Replacements in a nanobody designed against a bacterial peroxiredoxin

The target was a bacterial peroxiredoxin: MNNKLGILVSSDRHIDHLIGITKAAYRAGKKVTIFLTNRAVLLTKNKKFTELEGLCHISLCSLCMESFKVDKPVPIVNEKDFGTQMRNVVIMKECDRYIVL

The starting nanobody, numbered sequentially along its chain, was: DVQLVESGGGLVQPGGSLRLSCAASGFTFSDYAMSWFRQAPGKEREFIGAINYNGSRIYYAVSEKGRFTISRDNSKNTLYLQMNSLRPEDTAVYYCAADWGYIPGGPPNFYDYWGQGTLVTVSS

This is the structural model for those sequences.
């Protein structure tokens, strides 16, 4: 049974919605994969960001990190998961449901 | 195409040891977390342990502490399970599984790829 939910986040304004959706999906038995692009990379510095730990897998746009001057270290996100927009295409292809925030 | 091929299973006496291997191909092994599961006849698939993409973290099921050791060699695209002090209740088909977007504690349906399994029989 493939219950994979992909979430594309392009804004830094929706951290509470992201956390709430992720928690609800995890409790419903869904595998959550998040891709952070554009301003959403700023969310990695939000104090609430660590509430996502253990609930989802997170990838991000490395060029966007440079553009918005977000320094490492980044919590939760593995070095292998600093990627490009192609990472989002793979997420969209592999997930049963895909939403944008 | 993706393959995970377990080997090293067989018949062993109680108290013996076996080393299982899982050879991976068709994907970038060093980007994936790897796990061992087993399934005894008539039972559900049971988590044994997992190792993250670069080997820096290893997770074991509470029930397997002290007897089993998980390792990986990313240069050989191979996952290992060393099993010591084997008992008849360890008799099962042993599976490796791979997951790109690994979430610790995740159930079997979170995994991307599965091997075909290797049978381990511990005769009493």
């Amino acid at each position: 049974m493939n219950n994979k939910l992909g979430i594309l986040v392009s804004s830094d304004r929706h951290i509470d919605h992201l956390i709430g959706i992720t928690k609800a999906a995890y409790r419903a038995g869904k595998k959550v994969t998040i891709f952070l692009t554009n301003r959403a990379v700023l969310l990695t510095k939000n104090k609430k960001f660590t509430e996502l730990e253990g609930l989802c897998h997170i990838s991000l746009c490395s060029l966007c990190m440079e553009s918005f001057k977000v320094d490492k270290p980044v919590p939760i996100v593995n070095e292998k998961d600093f990627g490009t927009q192609m990472r989002n295409v793979v997420i969209m292809k592999e997930c049963d449901r895909y939403i944008v925030l | 195409d993706v393959q995970l091929v377990e080997s090293g299973g067989g018949l062993v006496q109680p108290g013996g040891s076996l080393r299982l291997s899982c050879a991976a191909s068709g994907f970038t092994f060093s980007d994936y977390a790897m796990s061992w599961f087993r399934q005894a006849p008539g039972k559900e698939r049971e988590f044994i342990g997992a190792i993250n993409y670069n080997g820096s973290r290893i997770y074991y099921a509470v029930s397997e502490k002290g007897r089993f050791t998980i390792s990986r060699d990313n240069s050989k695209n191979t996952l290992y399970l060393q099993m010591n002090s084997l008992r008849p209740e360890d008799t099962a088909v042993y599976y490796c599984a791979a997951d790109w977007g690994y979430i610790p504690g995740g159930p079997p349906n979170f995994y991307d790829y599965w091997g075909q399994g290797t049978l381990v029989t511990v005769s009493s």

All structures and binding effects described here were predicted by computation, and none was measured.

The I103Y mutant came out far behind the starting sequence in the prediction. I103, in the binder's CDR3, had rested against target G54, L55 and C56, whereas the mutant could not be placed reliably. Tyrosine apparently was a poor substitute for the compact aliphatic side chain in this background.

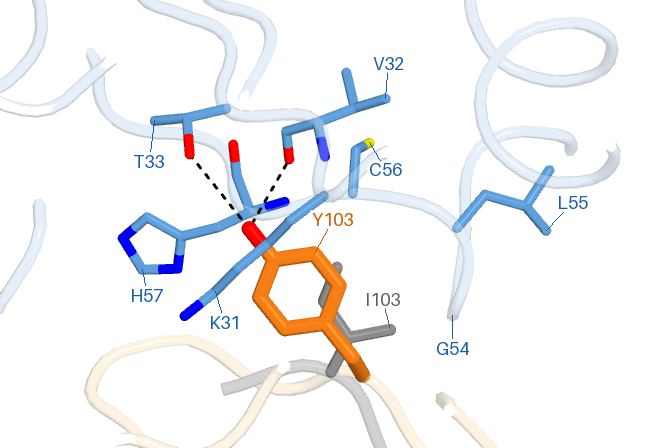
I103Y is shown near target K31 and G54 to H57, with the old side chain gray, the new one orange and target residues blue. The close-ups each come from a single predicted structure, whose polar contacts are dashed; the text goes by what most predictions agree on, which may be fewer bonds.

F110L, also in CDR3, was expected to reduce affinity sharply. F110 had lain against target G29, K30 and K31, with a backbone hydrogen bond to K31. Leucine gave no dependable binding mode, suggesting that hydrophobicity alone could not replace the flat ring.

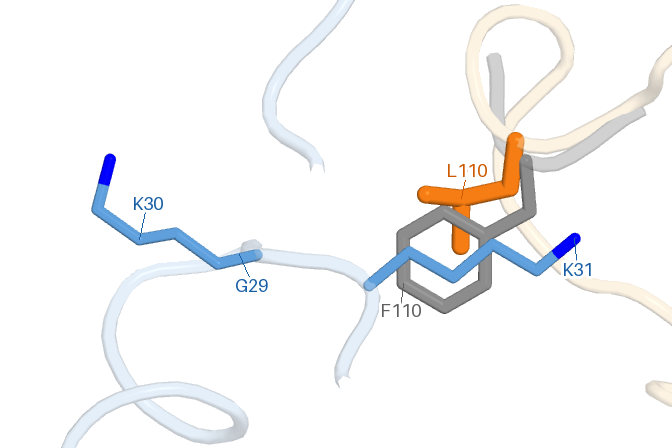
F110L is overlaid on the parent pose beside target G29, K30 and K31.

The CDR3 replacement G101D fell behind in the prediction. Glycine had only grazed target K31 and H57; aspartate contacted both and formed a salt bridge with K31. CDR2 gained contacts, but binder D31 lost its backbone hydrogen bond to target K80, and binder W100 left target H57 and R87. These losses may have outweighed the new charge pair.

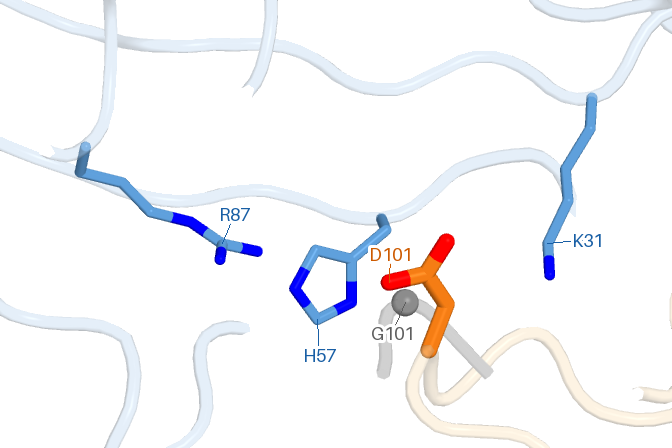
G101D is shown with target K31, H57 and R87.

A large loss of affinity was predicted for Y53F/G101Q/F110N. It removed the hydroxyl from Y53, a CDR2 residue lying against target N78 and K80, enlarged G101, and exchanged the F110 ring for a small amide. The modelled complex was uncertain, and no single replacement could be blamed.

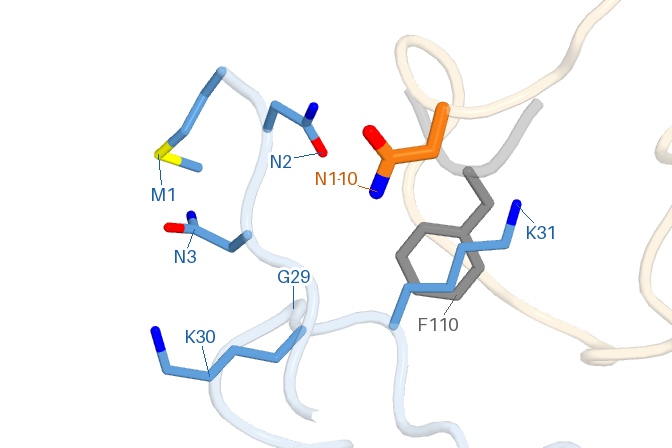
F110N is shown with target M1 to N3 and G29 to K31.

D99R/Y102E/F110W, all in CDR3, came out far behind in the prediction. Binder D99 had formed a salt bridge with target K31, while Y102 had brushed target H57. Arginine might have repelled that lysine and tryptophan might have crowded the F110 site, but no trustworthy structure emerged to support either idea.

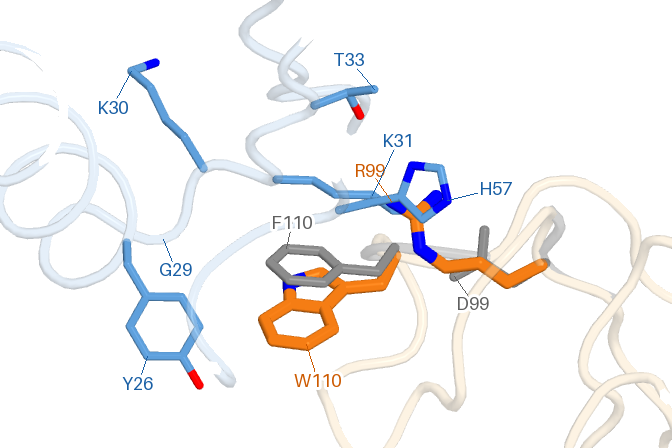
F110W and D99R are overlaid on the parent pose near target Y26, G29 to K31, T33 and H57.

W100R/G101N/I103L was expected to reduce affinity greatly. W100, in CDR3, had contacted target H57 and R87 and made a backbone hydrogen bond to K80. Arginine would bring a positive charge into these basic surroundings, although the mutant had no well-defined placement and its three effects could not be separated.

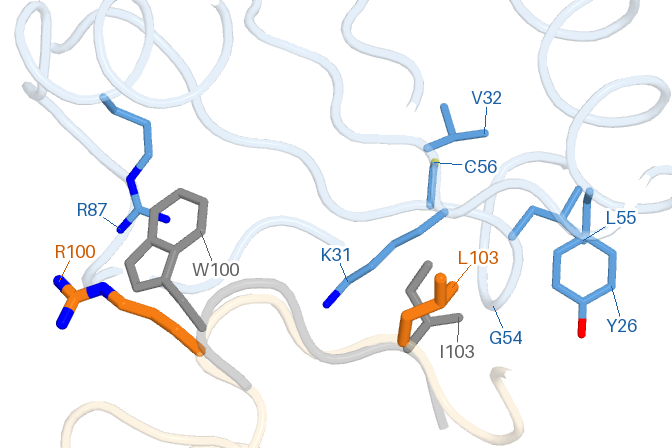
I103L and W100R are shown with target Y26, K31, V32, G54 to C56 and R87.

The prediction put F110E far behind the parent sequence. Although target K30 and K31 offered complementary charges, no reliable complex resulted. As with leucine, the likely cost was losing the ring that had covered target G29 and the lysines.

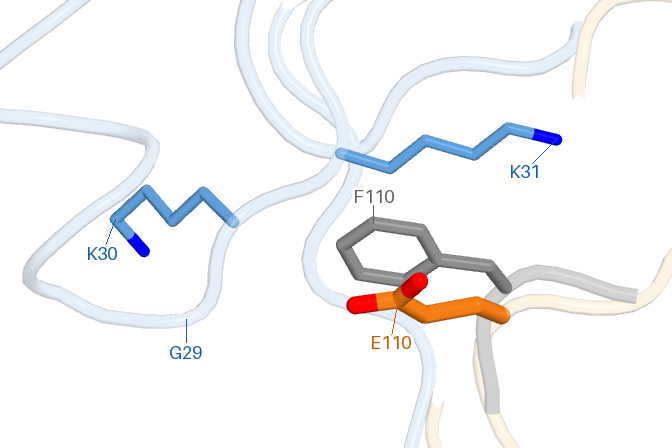
F110E is overlaid on the parent pose beside target G29, K30 and K31.

For I103R, expected affinity dropped steeply. Arginine kept the contacts with target L55 and C56 and hydrogen-bonded to the V32 backbone, but left G54 and brought its charge close to K31. Binder D112 also switched its salt bridge from target K4 to K31. Repulsion between the arginine and K31 plausibly outweighed the gains.

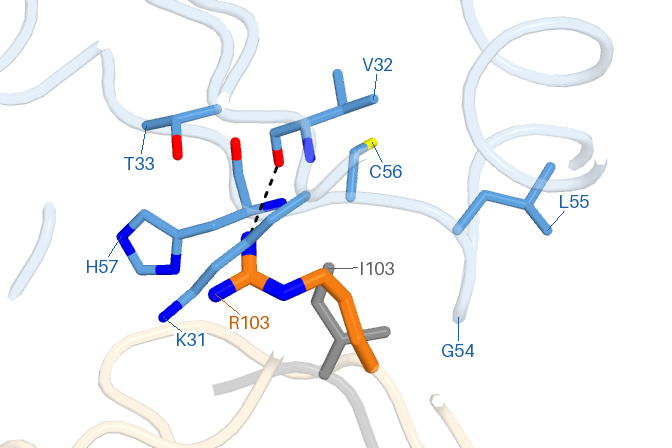
I103R is shown with target K31 to T33 and G54 to H57.

I103G also finished far behind in the prediction. Removing the side chain that had met target G54, L55 and C56 left no convincing binding mode, implying that this patch needed to be filled.

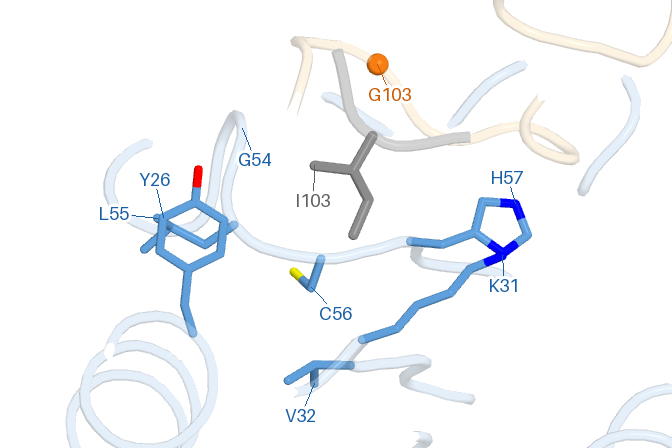
I103G is shown with target Y26, K31, V32 and G54 to H57.

Y53V/G101E/Y102H was expected to reduce affinity. Valine retained contact with target N78 but not K80, and histidine remained peripheral. Binder E101 formed a salt bridge with target K31 but approached the like charge of target E94. As with G101D, binder D31 lost its hydrogen bond to target K80, hinting that an acid at 101 disturbed the wider interface.

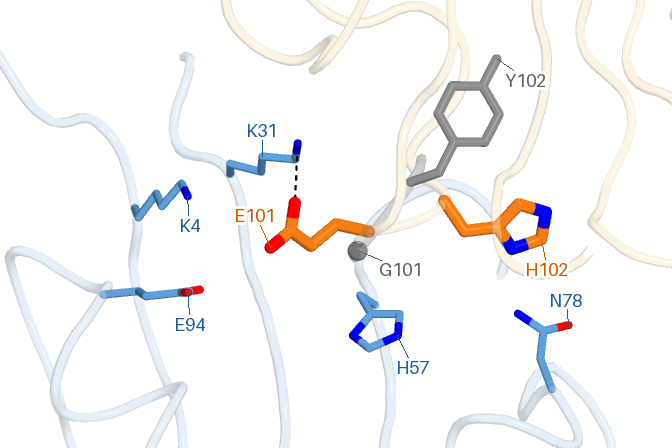
G101E and Y102H are shown with target K4, K31, H57, N78 and E94.

With I103F, the prediction was again for much lower affinity. Phenylalanine preserved the hydrophobic character of the isoleucine at target G54 to C56, yet the mutant could not be positioned with confidence. A nonpolar side chain was apparently not sufficient there.

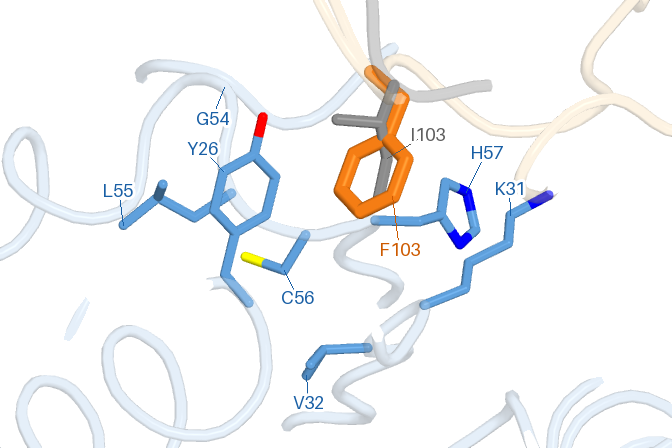
I103F is shown with target Y26, K31, V32 and G54 to H57.

D31E, in CDR1, was expected to enhance affinity, and this mutant became the parent sequence. The longer acid kept the backbone hydrogen bond to target K80. Elsewhere, binder I103 gained contact with target H57 and binder F110 lost contact with target G29. These small shifts did not clearly explain the improvement.

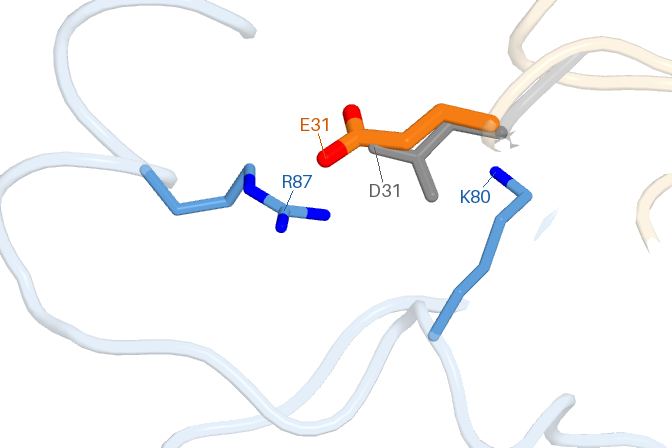
D31E is shown with target K80 and R87.

On the new parent sequence, I103Y came out far behind in the prediction. Tyrosine traded contact with target G54 for K31, kept L55, C56 and H57, and hydrogen-bonded to the backbones of V32 and H57. However, binder E31 lost its hydrogen bond to target K80, binder W100 left target H57, and binder D112 lost its salt bridge with target K4. The ring seemed to fit locally at a cost to other contacts.

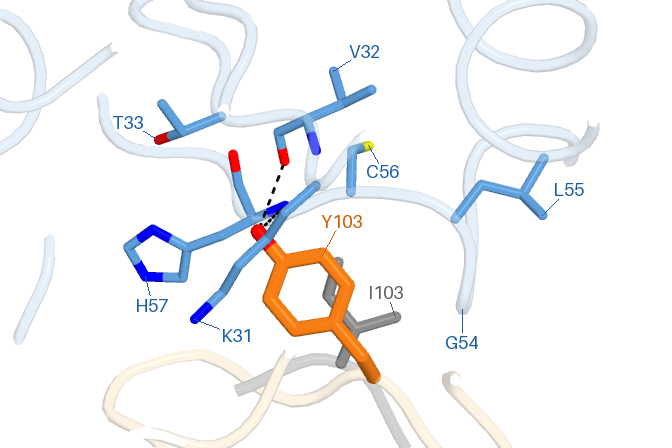
I103Y is shown with target K31 to T33 and G54 to H57.

Y102F left predicted affinity essentially unchanged and was not retained. Tyrosine had scarcely reached target H57, and phenylalanine only skimmed target C56. Contacts elsewhere were both gained and lost, and the hydroxyl appeared to matter little.

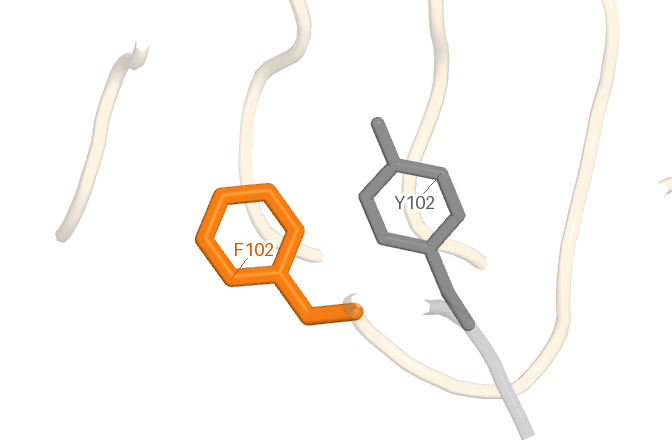
Y102F is shown with no target residue near enough to be drawn.

Y53W/W100E/I103Y came out ahead in the prediction and became the parent sequence, with E31 retained. Binder W53 lay against target I76 and N78 instead of N78 and K80. E100 gave up the tryptophan's contacts with target R87 and I91, stayed against H57 and formed a salt bridge with K80. Y103 again hydrogen-bonded to the target V32 and H57 backbones, and binder R57 paired with target E53. Because I103Y alone had fared badly on the same parent, one or both accompanying replacements evidently made the difference. A smaller, acidic residue at 100 may have let the loop accommodate the tyrosine while holding the target lysine, but no mutant isolated that effect.

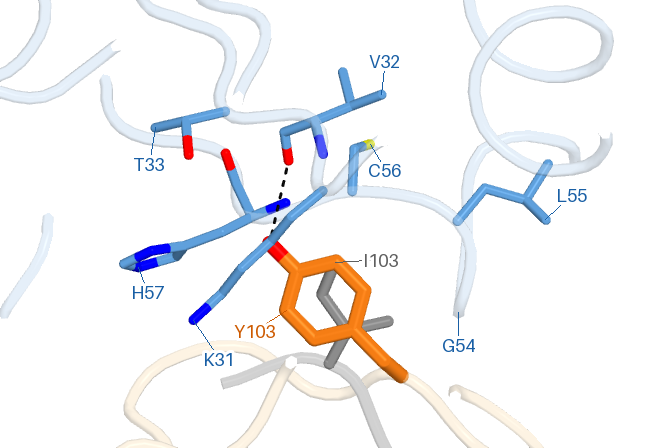
I103Y in the triple mutant is shown with target K31 to T33 and G54 to H57.

The CDR3 replacement N109Y was expected to enhance affinity and was carried forward. Asparagine had made only glancing contact with target N3, whereas tyrosine rested against it and hydrogen-bonded to the backbone of target G29. Binder Y102 also gained contact with target G54. The longer side chain probably extended the interface by offering both a packing surface and a hydroxyl.

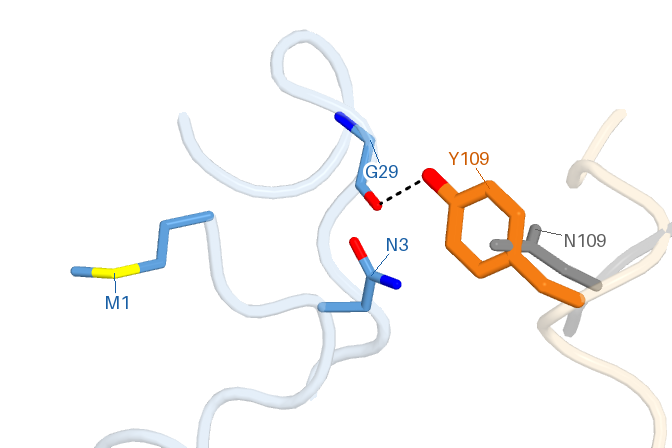
N109Y is shown with target M1, N3 and G29.

G101P fell far behind that parent sequence in the prediction. Glycine had hardly touched target H57, yet proline left no credible complex. Since every mutant that replaced G101 lost ground, the loop may have depended on glycine's small size or backbone freedom.

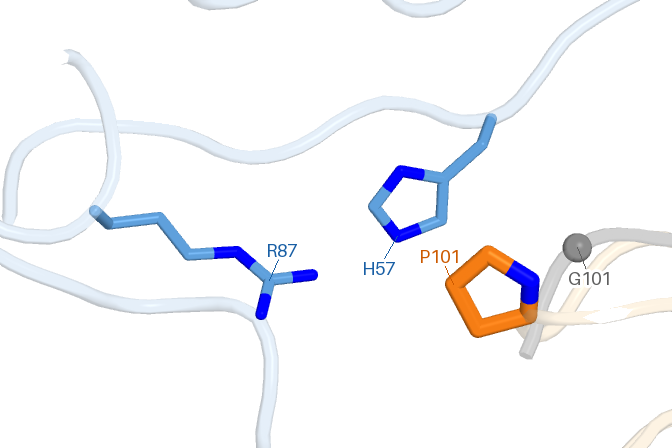
G101P is shown with target H57 and R87.

The best design overall, D31E/Y53W/W100E/I103Y/N109Y, came out far ahead of the starting sequence in the prediction and had a confidently modelled interface. Its sequence was: DVQLVESGGGLVQPGGSLRLSCAASGFTFSEYAMSWFRQAPGKEREFIGAINWNGSRIYYAVSEKGRFTISRDNSKNTLYLQMNSLRPEDTAVYYCAADEGYYPGGPPYFYDYWGQGTLVTVSS

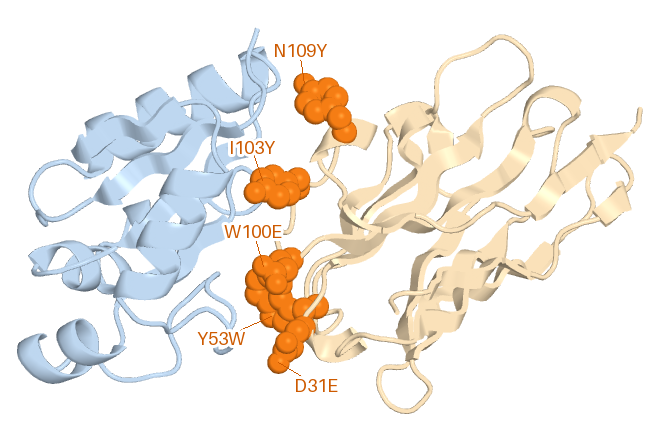
The final complex is shown with the target pale blue, the binder pale orange and the side chains that differ from the start as orange spheres.

Overall, the predictions favored a binder whose CDR3 laid aromatic side chains across the target and hydrogen-bonded to its backbone. In the final design, binder F110 covered target Y26 and G29 to K31, and Y109 reached target N3 and G29. Binder Y103 linked the target strand residues V32 and H57, but was favored only alongside W53 and E100; without them, isoleucine was preferred to every alternative tried. Complementary charges surrounded this core, with binder D99 and D112 at target K31, binder E100 and E31 at target K80, and binder R57 at target E53. Binder W53 added a broad ring against target I76 and N78.

The predictions disfavored replacing binder F110 or G101, emptying position 103, or placing a positive charge there beside target K31, whereas position 102 tolerated phenylalanine. A new salt bridge or hydrogen bond did not by itself ensure higher predicted affinity, and its value appeared to depend on how the rest of the interface adjusted.